Designing a minibinder against a DUF4144 family protein

The target is a DUF4144 family protein from Photobacterium sanguinicancri, possibly just one domain of it. The site is made mostly of loops, bordered by helix and strand, and it mixes hydrophobic side chains with acidic ones. Nothing here has been tested at the bench: the structures and all effects on binding are computed.

Target sequence: MVSWPAILKLEGDSELTYFASQAQWNDSDDVHQAIYSDEDMLIDVTGKIFKLLEQPTQASLSMPEPVPSSSTIQLRSDNTSLYLDQICDLIKLHQSCIGDCCIAKISFPSIKHAIQSLAPAK

Starting binder, 64 residues: PPEHISRLGLKYMIKYLRDRFRERGDEESIRAVERVVEFLKKSTAKDYVEIYRLIEALFVRLAQ

Here is the predicted structure of the unmutated complex.
């Protein structure tokens, strides 16, 4: 069970993608229709890591074929987590990626604060 | 080609191509998509234009 908000981290990319809620995650068609590798992950507000898995069964076991609309990306926790300092490091790389040259020491009092700092300012 | 190419966007297009070529049983094109996946794993943002062009070529093949 994901504790929202969460961030999507793709291997080879320092840009992080913020999701405020399960509803926002479910509505993100581009996310669900993408190919993922073992190094891609979703990190929730508690620091828990989730792997991104395509529907484990392509063929029906007693069900219809995979739904062709939105992909069914299964989120699986393997009971691993990132610590606050690791998440701060990810945010530092993200800020560097998007051209924010204020790479002063990025520090947050909690994982929740760190992840919330990535929320769109709209 | 778009001015901004995101890694997620590339992953989306790659999955679409893989799935369409699998539906056809086009093994040669599936292997080509797999090579693009391997290239993406080693890539950074400066490689995205080249990856996008490989993807465009596969879309041309799919349209045939």
């Amino acid at each position: 069970m994901v504790s929202w908000p969460a961030i999507l981290k793709l291997e080879g990319d320092s840009e992080l993608t913020y999701f405020a809620s399960q509803a926002q995650w479910n509505d993100s068609d581009d996310v669900h229709q993408a190919i993922y590798s073992d190094e891609d992950m979703l990190i929730d507000v508690t620091g828990k890591i989730f792997k991104l898995l395509e529907q484990p069964t392509q063929a029906s076991l007693s069900m219809p074929e995979p739904v062709p609309s939105s992909s069914t990306i299964q989120l699986r926790s393997d009971n691993t987590s990132l610590y606050l300092d690791q998440i701060c490091d990810l945010i530092k790389l993200h800020q560097s990626c998007i051209g924010d040259c204020c790479i002063a020491k990025i520090s947050f009092p909690s994982i929740k604060h760190a992840i919330q700092s990535l929320a769109p300012a709209k | 080609p778009p001015e901004h190419i995101s890694r997620l966007g590339l992953k989306y297009m790659i999955k679409y191509l893989r799935d369409r070529f699998r539906e056809r049983g086009d093994e040669e094109s599936i292997r080509a998509v797999e090579r693009v996946v391997e290239f993406l794993k080693k890539s950074t943002a400066k490689d995205y234009v080249e990856i996008y062009r490989l993807i465009e070529a596969l879309f041309v093949r799919l349209a045939q």

The binder starts out docked by its first helix. Its Arg7 lies against the target loop from Leu10 to Asp13, and its Leu8 touches target Leu10, Val31 and Tyr36. Binder Lys11 hydrogen bonds to the backbone of target Ile35 and forms a salt bridge with Asp40. Further along the helix, Tyr12 rests on target Asp30 and Gln33, Lys15 on Gln33 and Ala34, and Ile14 and Arg18 on Ile35, with Arg18 also pairing with Glu54. All mutations are in the binder, and each variant is built on and compared with the baseline, meaning the best design so far.

With K15G, predicted affinity goes up. Binder Lys15 hydrogen bonds to target Gln33 and leans on Ala34, whereas glycine only grazes Gln33 and Ile35. Binder Val37 now reaches target Ile35, although binder Leu8 loses Val31 and Tyr36, and Lys11 loses Ala34. Shedding the long side chain may let the binder settle differently around Ile35, but the contacts don't fully explain the gain. K15G joins the baseline.

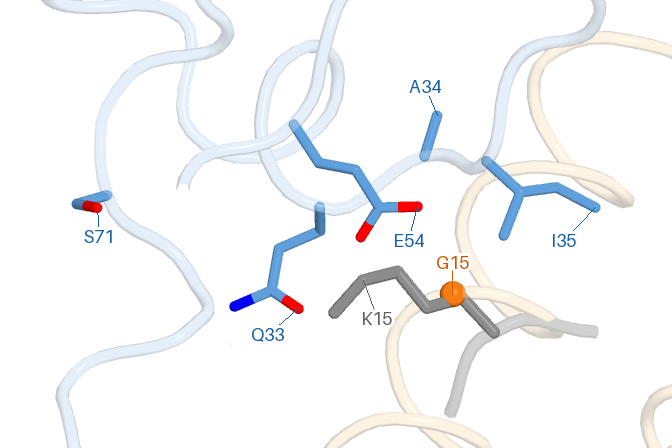
K15G near target Gln33, Ala34 and Ile35, with the old side chain in gray, the new one in orange and target residues in blue. Here and below, any dashes link polar atoms that lie close in one sampled model; the text goes by what most predictions agree on, which may be fewer bonds.

The calculations indicate that R7Y strongly disfavors complex formation. In the baseline, arginine hydrogen bonds to the backbone of target Glu11 and lies along Gly12 and Asp13. With tyrosine, the binder cannot be placed with any confidence. A flexible, positive side chain plausibly suits this acidic loop better than a stiff, neutral ring, so Arg7 stays.

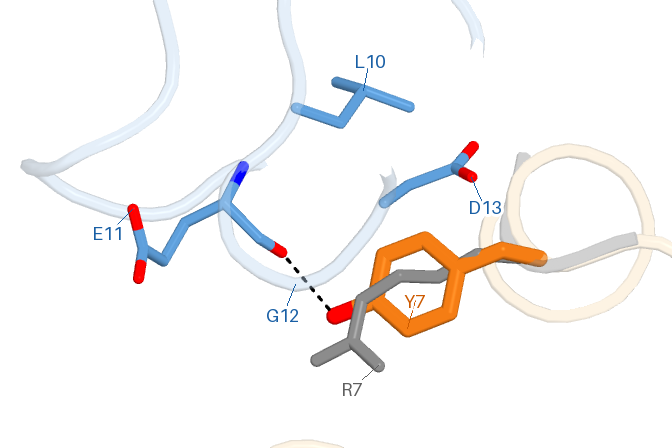
R7Y beside target Leu10, Glu11, Gly12 and Asp13.

Next is Y48L, which is predicted to diminish binding. Tyr48, in the binder's third helix, only brushes target Gly12, and leucine makes no lasting contact. Binder Arg7 moves its hydrogen bond from the backbone of target Glu11 to that of Gly12, and binder Asp19 gains one to Gln33. The tyrosine may help position Arg7 against the loop, though these small shifts are thin evidence. It is retained.

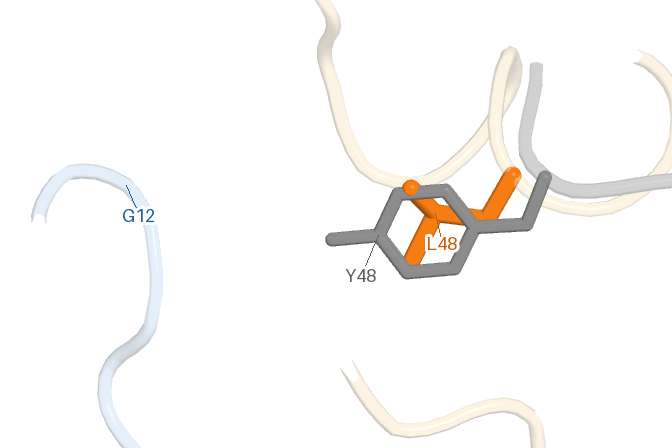
Y48L and target Gly12.

The complex bearing K11S and G15N together is likely about as tight as the baseline. Ser11 touches target Ala34 and Ile35 and hydrogen bonds to the Ile35 backbone, but lacks lysine's salt bridge to Asp40. Asn15 adds a hydrogen bond to the backbone of target Gln33. The pose shifts, and binder Arg7 leaves the Glu11 to Asp13 stretch for Ile35, Ser37 and Asp40. It takes over the salt bridge, which may be why the changes even out. Neither mutation is kept.

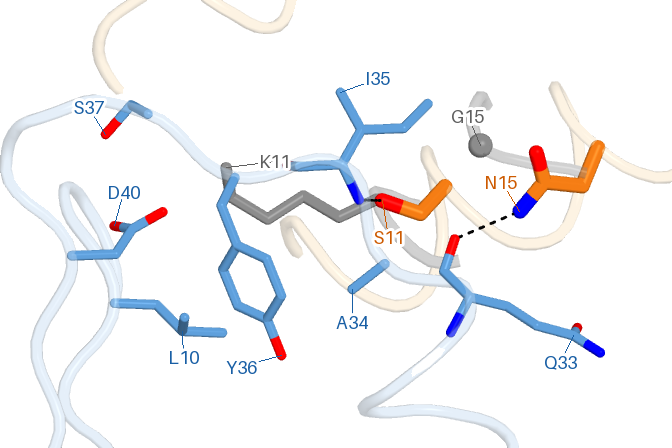
K11S and G15N with target Leu10, Gln33 through Ser37, and Asp40.

For G15Y plus G25F, predicted affinity drops sharply. No reliable pose emerges, so there are no new contacts to read. Binder Gly15 sits by target Gln33 and Ile35, where a bulky ring could crowd the interface. Gly25 is in a binder loop with no regular target contact, and replacing a loop glycine can strain a fold. Either could be responsible, and both glycines remain.

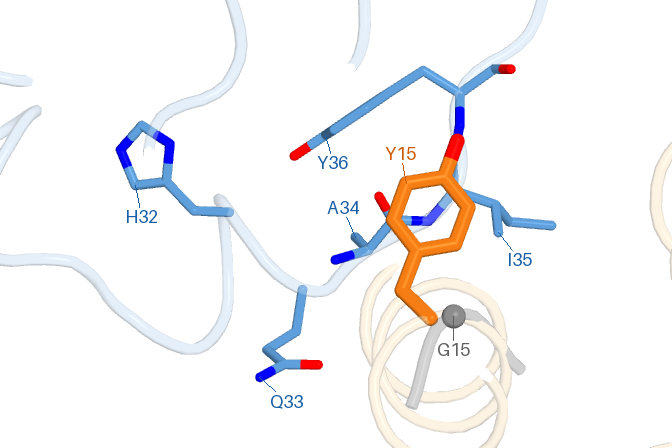
G15Y laid onto the baseline pose, next to target His32 through Tyr36.

According to the calculations, L8F disfavors the complex. Binder Leu8 nestles against the target's own Leu8 and Leu10. Phenylalanine keeps Leu10, loses target Leu8 and reaches Asp30 and Val31 instead. Both side chains are hydrophobic, so the likely issue is shape, with the flat ring pointing away from a spot that leucine fills. The baseline is unchanged.

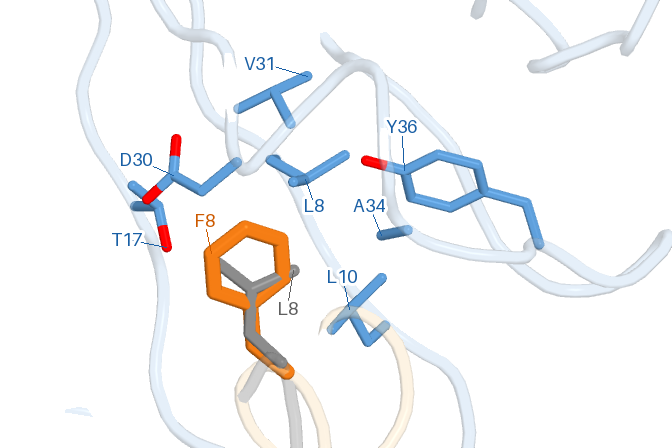
L8F among target Leu8, Leu10, Asp30 and Val31.

Now take Y12K, for which modelled binding is weaker. Tyrosine lies against target Asp30 and Gln33. Lysine keeps Asp30 and forms a salt bridge with it, but gives up Gln33. Surface salt bridges often earn little because both charges are already well solvated, and this one apparently does not repay the loss of the ring's packing. The lysine is dropped.

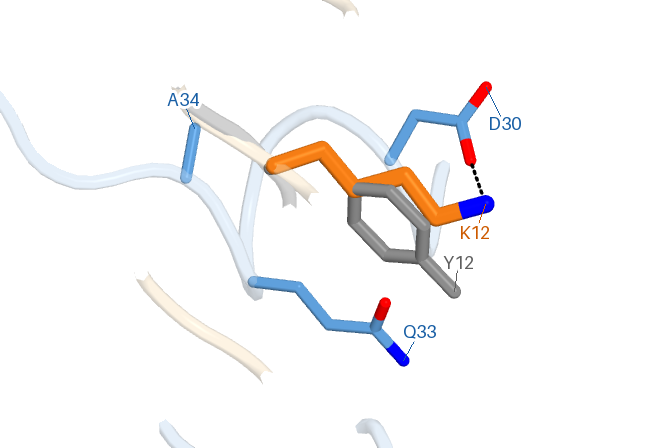
Y12K facing target Asp30, Gln33 and Ala34.

A binder carrying L8I and E27D is expected to form a much looser complex. Isoleucine touches target Leu10 and Tyr36 but misses target Leu8. Position 27, in the binder's second helix, stays clear of the target as either acid, while binder Asp19 ends up near the like charge of target Glu54. Poorer packing, that repulsion and aspartate's low helix propensity could all contribute, and this variant cannot separate them. Both mutations are discarded.

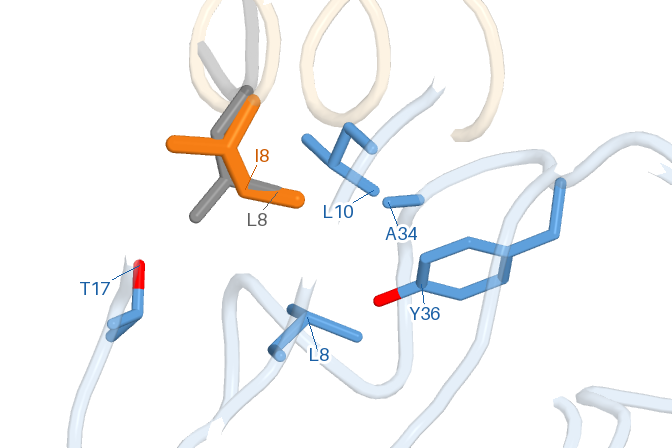
L8I with target Leu8, Leu10 and Tyr36.

With Y12I, predicted affinity rises substantially. Isoleucine keeps the contact with target Asp30 and trades Gln33 for Val31 and Ala34. Binder Leu8 also gains target Thr17, while Arg7 loses Gly12. A compact aliphatic side chain seems to reach a hydrophobic patch that both tyrosine and lysine miss, which would explain why it does better than a salt bridge. Y12I joins K15G in the baseline.

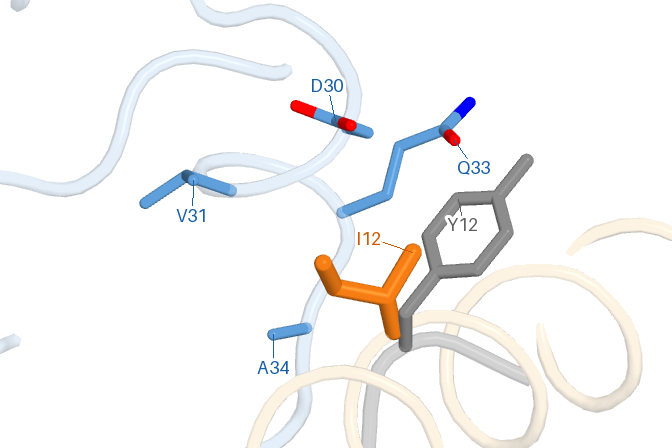
Y12I beside target Asp30, Val31, Gln33 and Ala34.

The calculations suggest that combining R7A with K11R disfavors complex formation. Ala7 still touches target Asp13 but loses the hydrogen bond to the Glu11 backbone. Arg11 picks up that bond and preserves lysine's links to the Ile35 backbone and Asp40, though it no longer packs against Ile35 or Tyr36. Binder Arg18 gains target Ile35, and Tyr48 bonds to Asp13. With the polar links largely replaced, lost packing at either position may be the cost. The pair is set aside.

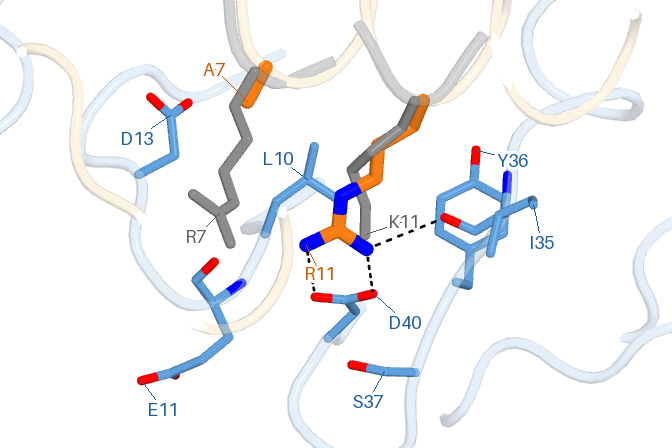
R7A and K11R with target Glu11, Asp13, Ile35 and Asp40.

Consider I14P, where predicted binding is greatly diminished. Binder Ile14 rests on target Ile35, and with proline there is no trustworthy pose. Proline lacks the amide hydrogen needed for helical hydrogen bonding, so it probably distorts the very helix that carries the interface. The baseline keeps its isoleucine.

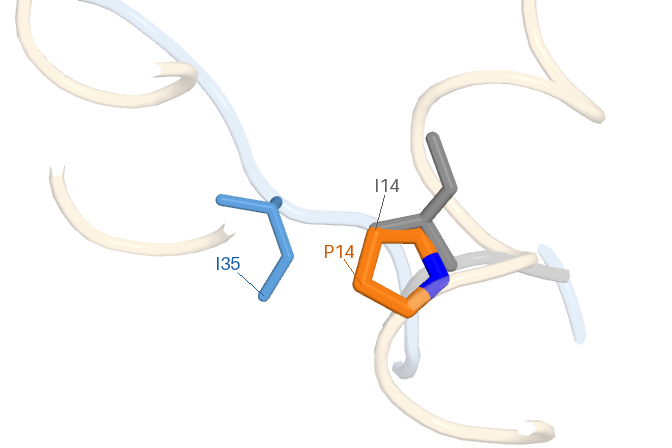
I14P opposite target Ile35.

The complex with K11L is likely no different in strength from the baseline. Leucine loses the salt bridge to target Asp40 and the packing on Ile35 and Tyr36, but holds Leu10, adds Ala34 and keeps the backbone-to-backbone hydrogen bond with Ile35. Binder Arg7 gains target Leu10, and Arg18 gains Ile35 as Ile14 loses it. The salt bridge therefore looks replaceable, perhaps by hydrophobic contact. With no clear advantage to leucine, Lys11 stays.

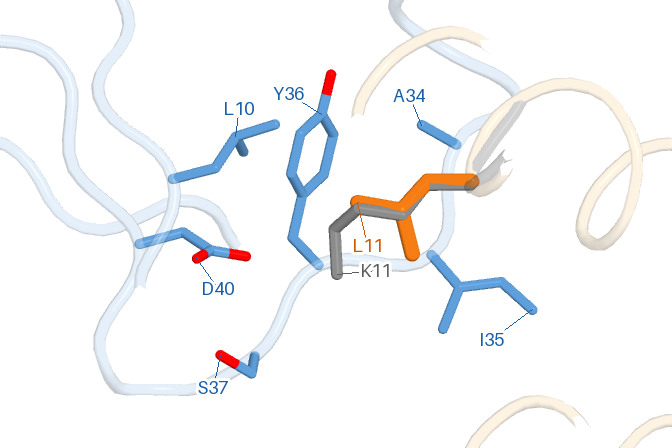
K11L with target Leu10, Ala34, Ile35 and Asp40.

For I14R, predicted affinity falls steeply, and the binder has no dependable placement. Arginine is comfortable in helices, so the backbone argument for proline does not apply. More likely, a long, charged side chain fits badly where isoleucine meets the hydrophobic target Ile35. This mutation is not kept either.

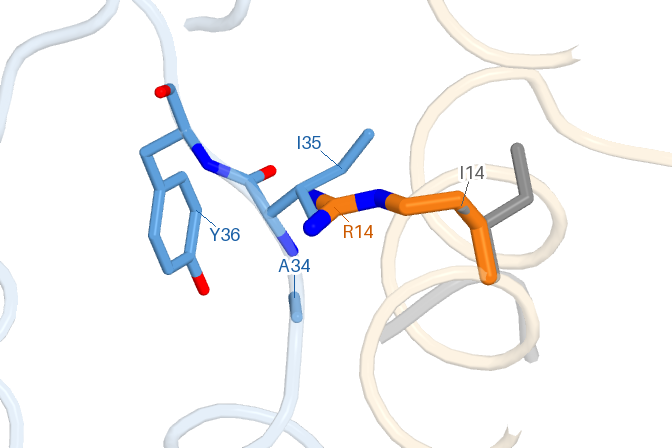
I14R laid onto the baseline pose, by target Ala34, Ile35 and Tyr36.

In the calculations, R7A together with V60E disfavors the complex. Ala7 touches target Leu10 and Asp13 and bonds to Asp13 through its backbone, but arginine's bond to Glu11 is gone. Binder Tyr48 gains a hydrogen bond to the backbone of target Gly12. Position 60, in the binder's third helix, has no persistent target contact as either residue. Both variants containing R7A fare worse, which points toward the arginine, although neither tests it alone. The baseline stands.

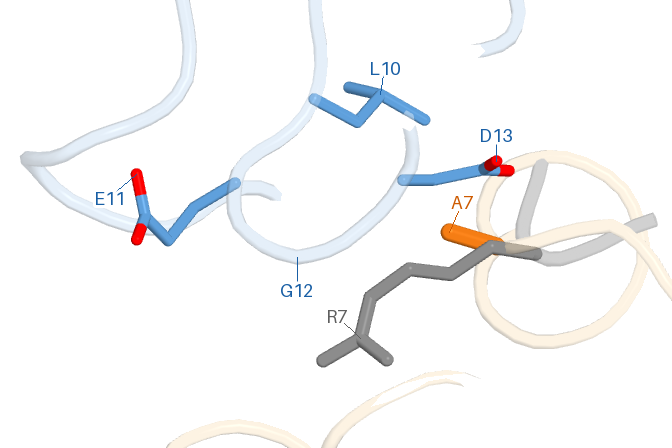
R7A against the target loop from Leu10 to Asp13.

Here I14V is paired with I30V, and predicted binding is enhanced. Val14 only skims target Ile35, and position 30, in the binder's second helix, is off the interface before and after. Binder Arg18 gains target Ile35 as Lys11 stops packing on it, and Arg7 gains Leu10. Valine stays hydrophobic and, unlike proline, keeps its amide hydrogen, while its smaller size may give neighbors room to adjust. The contacts offer no clear explanation, and neither mutation can be credited alone. Both enter the baseline.

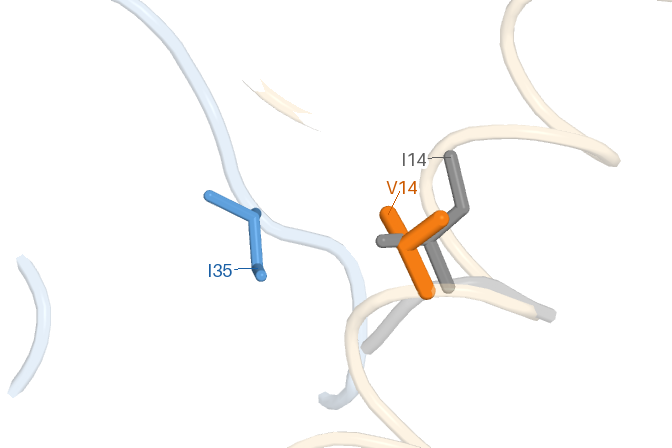
I14V next to target Ile35.

The complex bearing L8V is likely far looser. In this baseline, binder Leu8 touches target Leu8, Leu10 and Tyr36, and valine retains only Leu10. One carbon shorter and branched close to the backbone, it apparently cannot reach across this hydrophobic cluster. Leucine stays.

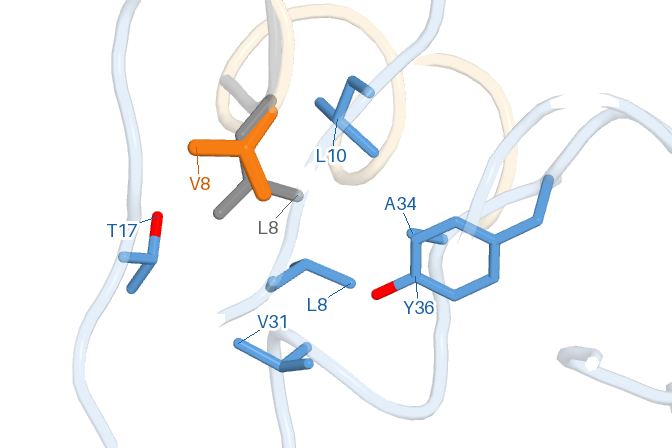
L8V among target Leu8, Leu10 and Tyr36.

With L8K, predicted affinity is far below the baseline. Lysine keeps target Leu10 and hydrogen bonds to Thr17, but loses target Leu8 and Tyr36, and binder Arg7 slips off Leu10. A hydrogen bond is probably poor payment for placing a charge among hydrophobic residues. Like phenylalanine, isoleucine and valine, lysine misses target Leu8, so the leucine is kept.

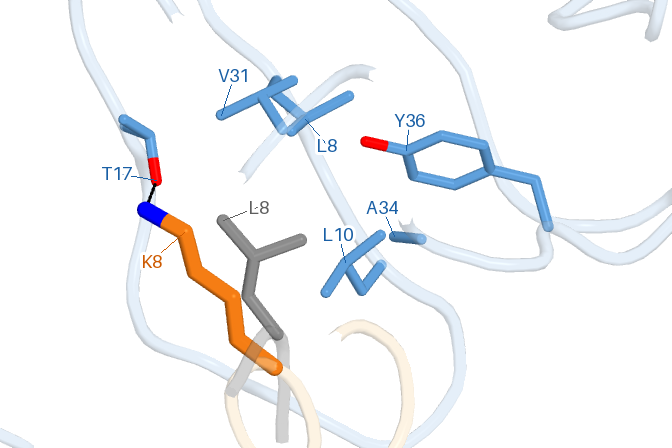
L8K with target Leu8, Leu10, Thr17 and Tyr36.

The best design overall carries Y12I, I14V, K15G and I30V. It is predicted to bind much better than the starting design, and its interface is modelled with confidence.

Final sequence: PPEHISRLGLKIMVGYLRDRFRERGDEESVRAVERVVEFLKKSTAKDYVEIYRLIEALFVRLAQ

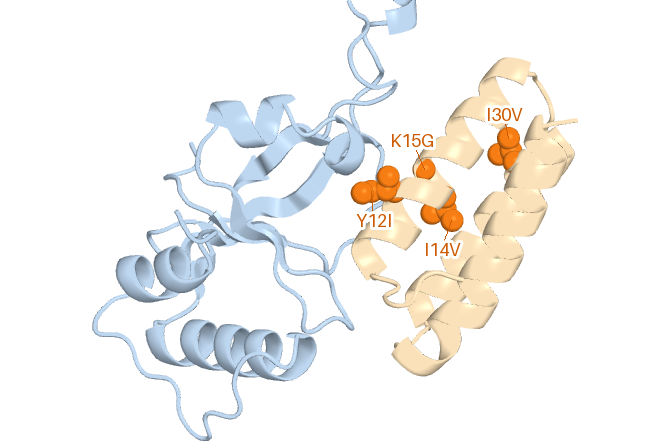
The whole final complex, with the target in pale blue, the binder in pale orange and side chains that differ from the start as orange spheres.

For this target, the predictions favor a helix that lays well-fitted aliphatic side chains on the hydrophobic patch. Binder position 8 prefers leucine, against target Leu8, Leu10 and Tyr36, and position 12 prefers isoleucine, against Asp30, Val31 and Ala34. Position 14 does best with a modest hydrophobic residue by target Ile35, and position 15 with glycine, though asparagine is tolerated alongside Ser11.

Around that core, the predictions favor binder Arg7 on the target's Glu11 loop, with Tyr48 nearby. Position 11 keeps its backbone hydrogen bond to target Ile35 as either lysine or leucine, so its salt bridge to Asp40 appears optional. The final model also has binder Arg18 pairing with target Glu54, Arg18 and Val37 touching Ile35, His4 bonding to Glu15 and Asp19 resting on Ser70, though none of those positions is varied. The changes to avoid, by these predictions, are aromatic rings at 7, 8, 12 and possibly 15, a shorter side chain at 8, proline at 14, and positive charge at 8, 12 or 14, even where it offers a new hydrogen bond or salt bridge.